Minibinder design against a UvrD-like helicase C-terminal domain-containing protein from Sphingomonadales

Target sequence: MPEHLENEGVKPVFGADLASSAELIEWLGDRICEIEDFSGQLPSIAILVNESASMAPIAAGLSERLESRNIRAVACPDGQVMGQENDVRVFEVEHIKGLEFEAVFFVDVDKLEQREPDLFDKYIYVGATRAATYLGVTCSDPTVPASLSHVQHLFGERW

Starting binder sequence: SEELSEEEIALLDEAAEIIEAGRRYFDGELDEDDEEEIERIFSPEGLYLILLYNQFRPIYLRQR

Modelled complex:
Amino acid sequence: MPEHLENEGVKPVFGADLASSAELIEWLGDRICEIEDFSGQLPSIAILVNESASMAPIAAGLSERLESRNIRAVACPDGQVMGQENDVRVFEVEHIKGLEFEAVFFVDVDKLEQREPDLFDKYIYVGATRAATYLGVTCSDPTVPASLSHVQHLFGERW
Amino acid sequence: SEELSEEEIALLDEAAEIIEAGRRYFDGELDEDDEEEIERIFSPEGLYLILLYNQFRPIYLRQR
Repeated sequence: MPEHLENEGVKPVFGADLASSAELIEWLGDRICEIEDFSGQLPSIAILVNESASMAPIAAGLSERLESRNIRAVACPDGQVMGQENDVRVFEVEHIKGLEFEAVFFVDVDKLEQREPDLFDKYIYVGATRAATYLGVTCSDPTVPASLSHVQHLFGERW
Repeated sequence: SEELSEEEIALLDEAAEIIEAGRRYFDGELDEDDEEEIERIFSPEGLYLILLYNQFRPIYLRQR
């Protein structure tokens, strides 16, 4: 019975082995395009990073990747909602509390576990509960963090 | 396939309780008397239920 439930609905998606910035940006761009195609319009999207220095490079790379669709990504430091209504927004995970988005991408969670092992589960709760419909998670390594291994089977590769 | 059984709804009701408990935790509404509840929110089972809830949120809310 749980197996039937686990394979229906809007499954979360997982990107493994995204070791370079270019690989991560390409994966995020592909998933964002899938959401736009599936929904018929671009819903609200947040990308959660665990290091502030990652925000600007991800926003710039995504804006370049998605230029042909007129989709822009903007960095939102300290939880400040920046940019235009339809922009993809990049936040530090620690500043997303109280906000909700149709889609949330939680980037490099393996690095988050390494940096904040004692707070990891709390950050994962916060990030996962900010997604109303679409949840994506990435790791730079080929394998998920140990804390997520028991739920790996819930994730698909794409929507 | 798009309709949830009574057992599936009960499981998602449990997941909704975990999500609400988490909200209460981060709002400072839980204390030392709630230690078992707090442990469950951030347990492996808690994460499983939260992800399952998000996966079915549109169907569950429509049918509930």

All structures and effects described here come from computation, and none has been measured by experiment.

1. I19F/Y25E is predicted to leave the stability of the complex about unchanged. In the binder's first helix, position 19 trades a backbone hydrogen bond to target Y125 for packing on target T129, while position 25 moves from target K122 to V126. The pose shifts: binder R23 and F26 lose contacts with Y125, and the binder's N-terminus gains contacts with the target's. These changes may offset one another, and the starting design stays.

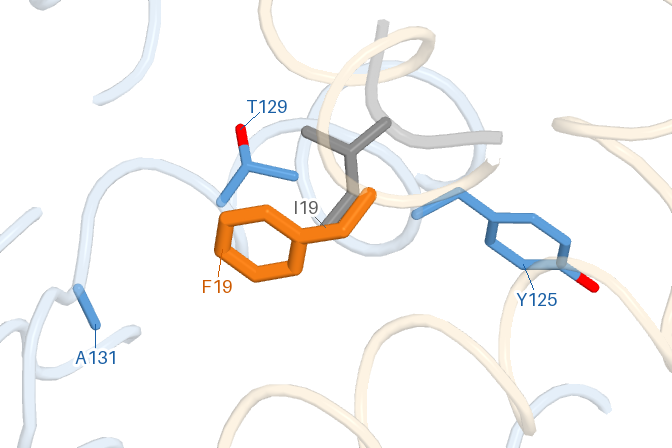
I19F with target Y125, T129 and A131, showing the old side chain in gray, the new one in orange and target residues in blue. Each close-up shows one of several predicted models, with close polar atoms joined by dashes; a bond that most other predictions lack is treated as absent in the text.

2. All told, the F42W variant is predicted to bind much more weakly. Binder F42, in the second helix, packs on target D121, K122 and Y125, whereas tryptophan keeps only K122. The larger ring probably fits this site poorly, so F42 stays.

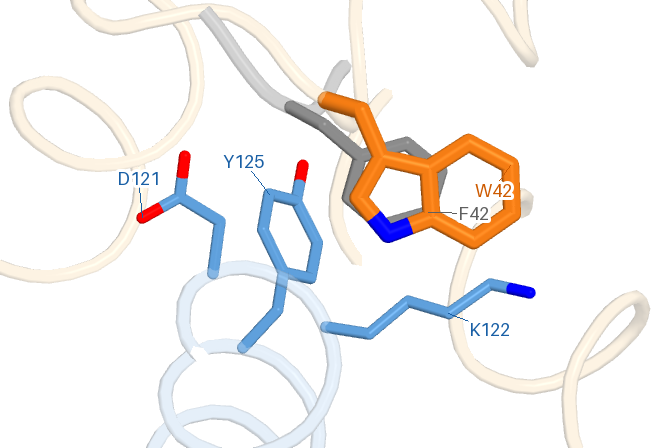
F42W with target D121, K122 and Y125.

3. F26L is a predicted regression from the best design so far. Leucine keeps this first-helix position's backbone hydrogen bond to target K97 and its packing on Y125, but loses K122 and V126. Phenylalanine's broader face seems necessary to cover all three, and it is retained.

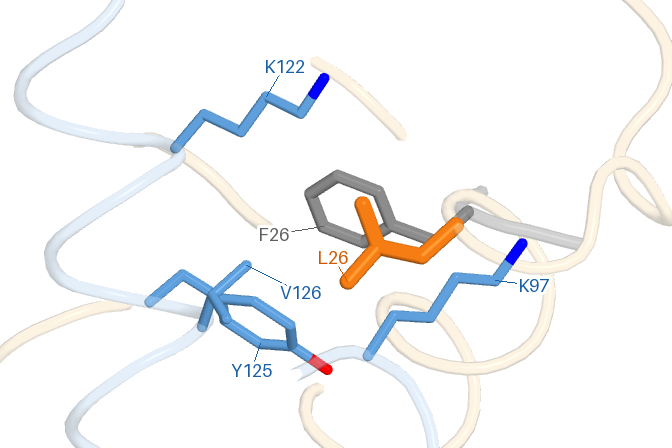
F26L with target K97, K122, Y125 and V126.

4. With I19L/F42D/P44H, we expect much looser binding. Binder L19 packs on target T129 but loses the backbone hydrogen bond to Y125. H44, in the third helix, keeps proline's contacts with target H150 and adds S147, while D42 makes no lasting contact. Losing the F42 ring is a plausible cause, though the three effects cannot be separated. None is kept.

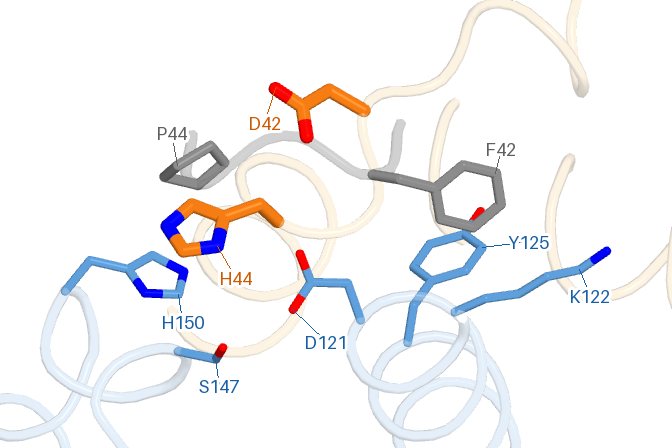
P44H and F42D with target D121, K122, Y125, S147 and H150.

5. The predicted outcome of I18L/F42L is a less stable complex. Binder position 18 only grazes target Y125 with either side chain. L42 holds target D121 but loses K122 and Y125, and binder R23 ends up near the like-charged target R130. The pair is dropped, with the suggestion that hydrophobicity alone is insufficient at 42.

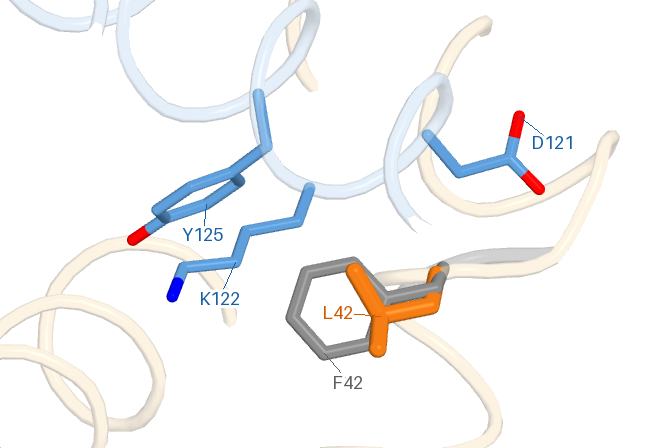
F42L with target D121, K122 and Y125.

6. The A15G/D33S variant is predicted to bind more strongly and becomes the best design so far. Neither binder position, 15 in the first helix or 33 in a loop, has a stable target contact before or after. Binder Y48 and L52 even lose their contacts with target E6, so the contacts do not explain the gain.

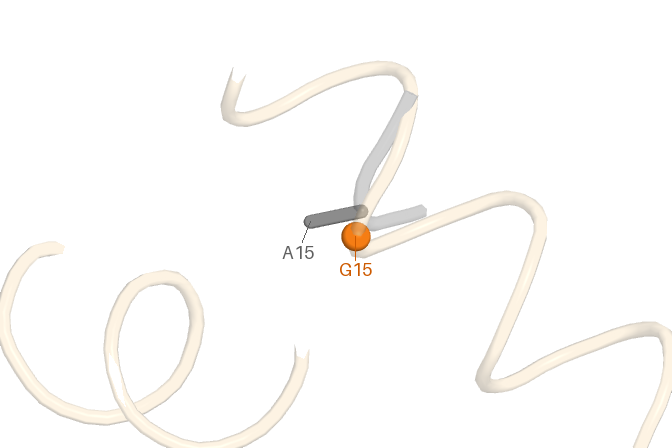
A15G, with no target residue close enough to be drawn.

7. F42P/L47K/Y48F is a large predicted step back from the best design so far. Beforehand, binder F42 packs on target D121, K122 and Y125, L47 on I124 and V151, and Y48 on V151 and L154. The variant cannot be placed reliably on the target, so its contacts are unknown. Removing a ring and putting a charge beside hydrophobic residues could both contribute. All three mutations are discarded.

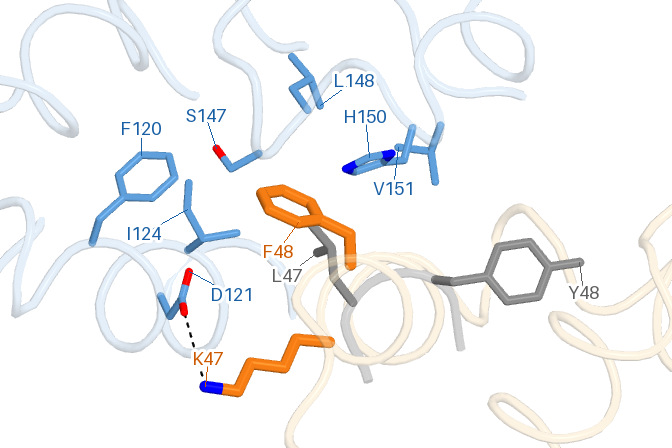
Y48F and L47K with target F120, D121, I124, S147, L148, H150 and V151.

8. If we introduce I18F/F42R, the model gives much looser binding. Binder F18 makes no consistent contact, and R42 merely brushes target D118 and D121 despite their opposite charge. Binder I19 and R23 lose their backbone hydrogen bonds to target Y125. New salt bridges, from binder R23 to target E100 and binder D27 to target R130, apparently cannot compensate, and the pair is set aside.

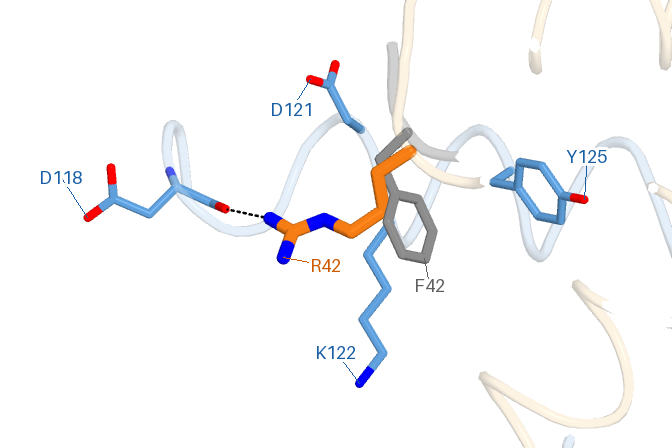
F42R with target D118, D121, K122 and Y125.

9. E2Y leaves the modelled complex about as stable as before. Near the binder's N-terminus, tyrosine keeps the packing on target E8, removing a like-charge pairing but also a backbone hydrogen bond. Binder Y48 and L52 regain target E6 without a net benefit. The mutation is not carried forward.

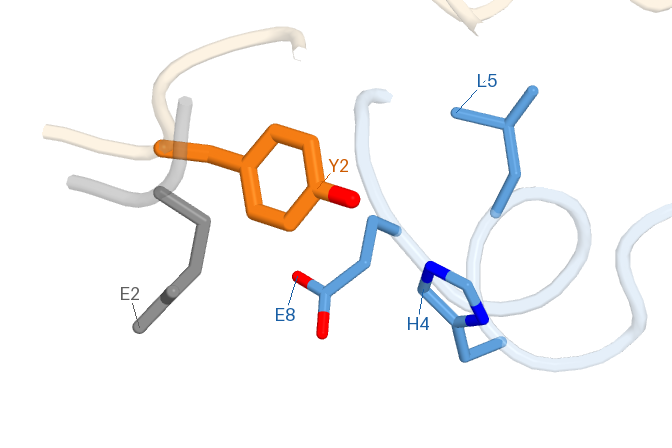
E2Y with target H4, L5 and E8.

10. The N54V variant is predicted to bind more strongly and becomes the best design so far. In the binder's third helix, asparagine hydrogen-bonds to the backbone of target A128, whereas valine only lightly touches A128, A131, T133 and L135. One hydrogen bond may not repay the cost of stripping water from an amide in these largely nonpolar surroundings.

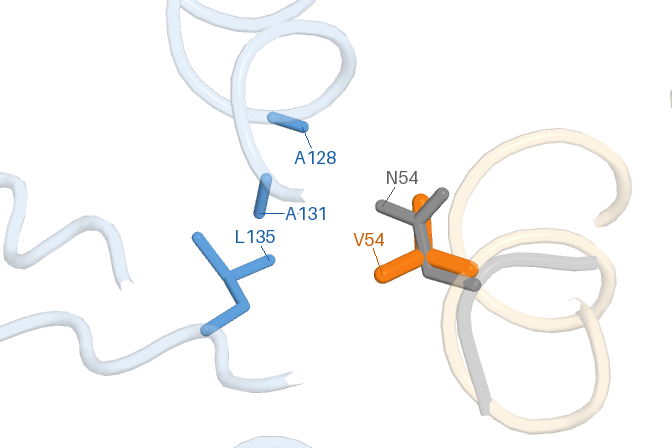
N54V with target A128, A131 and L135.

11. E8M/G22F/F42D falls behind the best design so far in predicted binding. Binder position 8 loses its packing on target L5, while F22 packs on target Y125. This time D42 forms a salt bridge with target K122 and a hydrogen bond to Y125, but it sits near the like-charged D121. Binder I19, R23 and F26 lose their backbone hydrogen bonds to the target. The new contacts seem a poor substitute for the old arrangement, and the variant is dropped.

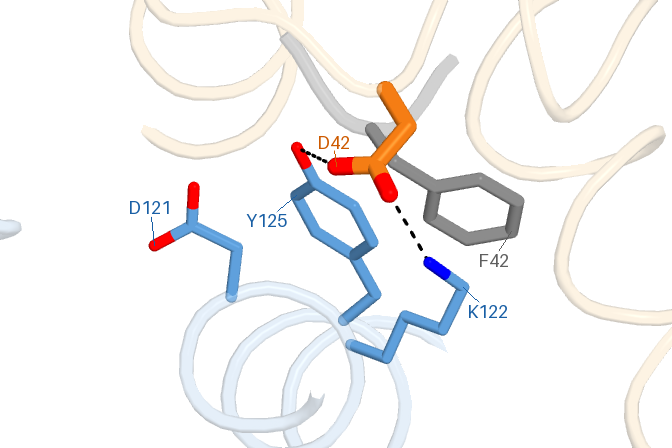
F42D with target D121, K122 and Y125.

12. With E2R/I9L/L47Q, we expect tighter binding, and all three mutations are carried forward. Binder position 2, which has no lasting contact in the best design so far, now forms a salt bridge with target E8. Position 9 stays out of contact. Binder Q47 exchanges leucine's packing on target I124 and V151 for hydrogen bonds to D121 and H150, and binder Y48 regains target E6. Glutamine can both donate and accept hydrogen bonds, which may suit this polar edge, but the variant isolates no single mutation.

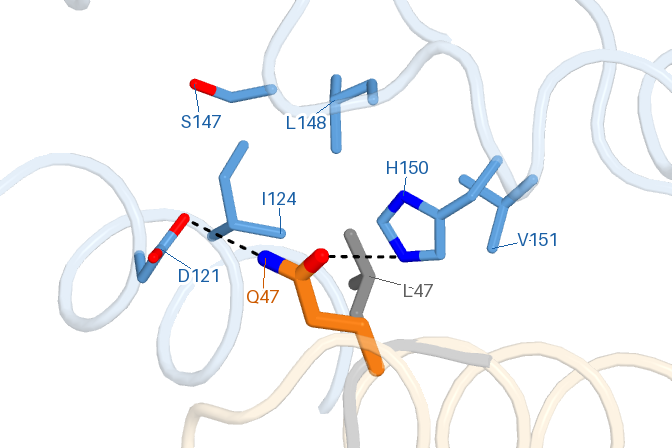
L47Q with target D121, I124, S147, L148, H150 and V151.

13. R23K/F42L/V54A is predicted to destabilize the complex greatly. Binder K23 trades the backbone hydrogen bond to target Y125 for a salt bridge with E100 and packing on T129. L42 again holds only target D121, and A54 just grazes target T133. Binder F26 also slips off target K122 and Y125, so disruption around Y125 is a likely cause. None of the three is kept.

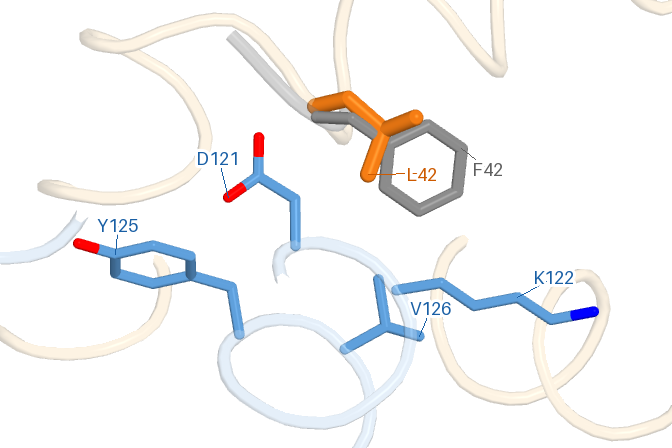
F42L with target D121, K122, Y125 and V126.

14. All told, the D27S/V54I variant is predicted to bind about as well as the best design so far. Binder position 27 has no stable contact either way. I54 packs more closely than valine on target A128, but nearby binder Q55, R57 and P58 each lose a contact. The extra bulk brings no evident gain, and the pair is left out.

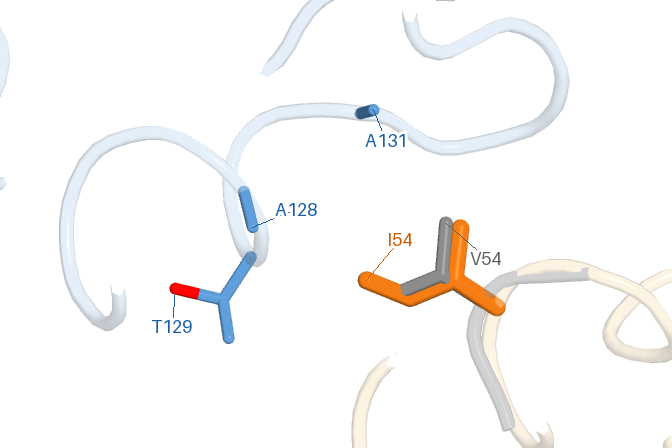
V54I with target A128, T129 and A131.

15. V54G brings no clear predicted change from the best design so far. Glycine only skims target V10 and T133, and binder R57 loses hydrogen bonds to the backbone of target T129 and A131. Since the side chain can go at little cost, the benefit of N54V probably comes more from removing asparagine than from valine's packing. V54 stays.

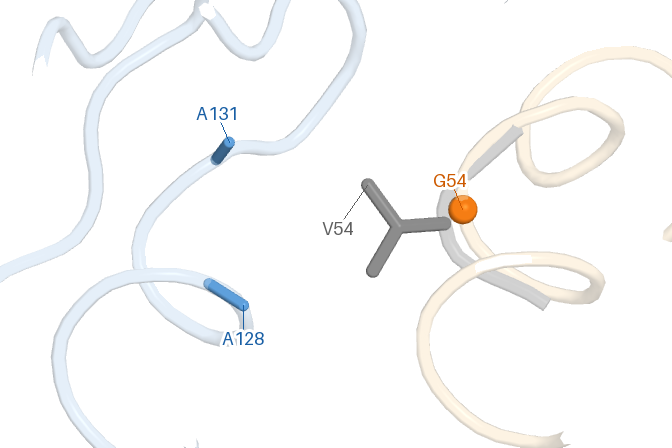
V54G with target A128 and A131.

16. If we introduce Q55S, predicted binding holds roughly steady. Binder Q55, in the third helix, hydrogen-bonds to the backbone of target E6 and E8 and packs along G9 to P12. Serine keeps only the backbone-to-backbone hydrogen bond with target V10. The long side chain appears dispensable despite its many contacts, but Q55 is retained.

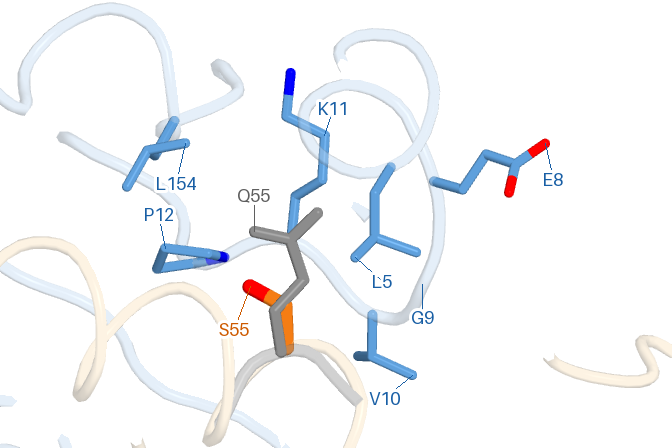
Q55S with target L5, E8, G9, V10, K11, P12 and L154.

17. R2T leaves the predicted stability of the complex about the same. Threonine loses the salt bridge and packing with target E8, and binder Y48 and L52 lose packing on target E6. The salt bridge therefore seems to contribute little, and is unlikely by itself to explain the gain in variant 12. R2 stays.

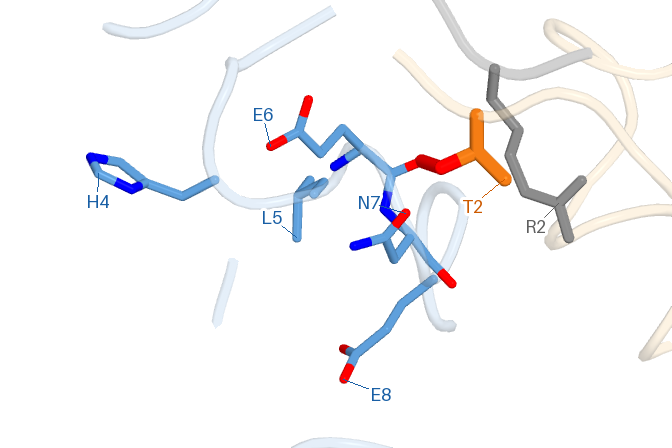
R2T with target H4, L5, E6, N7 and E8.

The best design overall is variant 12, which carries E2R/I9L/A15G/D33S/L47Q/N54V. It is predicted to bind far better than the starting design, with a confidently modelled interface.

Final binder sequence: SRELSEEELALLDEGAEIIEAGRRYFDGELDESDEEEIERIFSPEGQYLILLYVQFRPIYLRQR

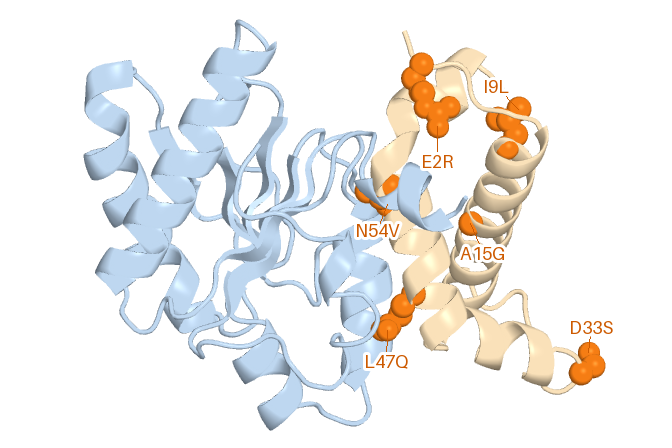
The final complex, with the target in pale blue, the binder in pale orange and side chains that differ from the start as orange spheres.

The predictions favor phenylalanine at binder positions 26 and 42, covering the target helix around K122 and Y125. Leucine at 26 and tryptophan at 42 each weaken predicted binding alone, and every other variant that replaces F42 also does worse, though alongside other mutations. Binder I41 and I50 add packing on Y125, and I19 and R23 make backbone hydrogen bonds to it. Variants that trade this arrangement for new salt bridges fare poorly.

In the binder's third helix, the favored design has bulky, largely hydrophobic side chains at 48, 51, 52 and 56, against target V151, L154, F155 and the N-terminal stretch around L5, with binder R57 paired to target E100. These positions are not tested individually. Glutamine at binder 47 can bridge target D121 and H150, although its own contribution is uncertain. At binder 54, the predictions favor avoiding asparagine, with valine, isoleucine and glycine all appearing acceptable. Binder positions 2 and 55 tolerate smaller side chains, so the packing around target Y125 is the first thing to preserve.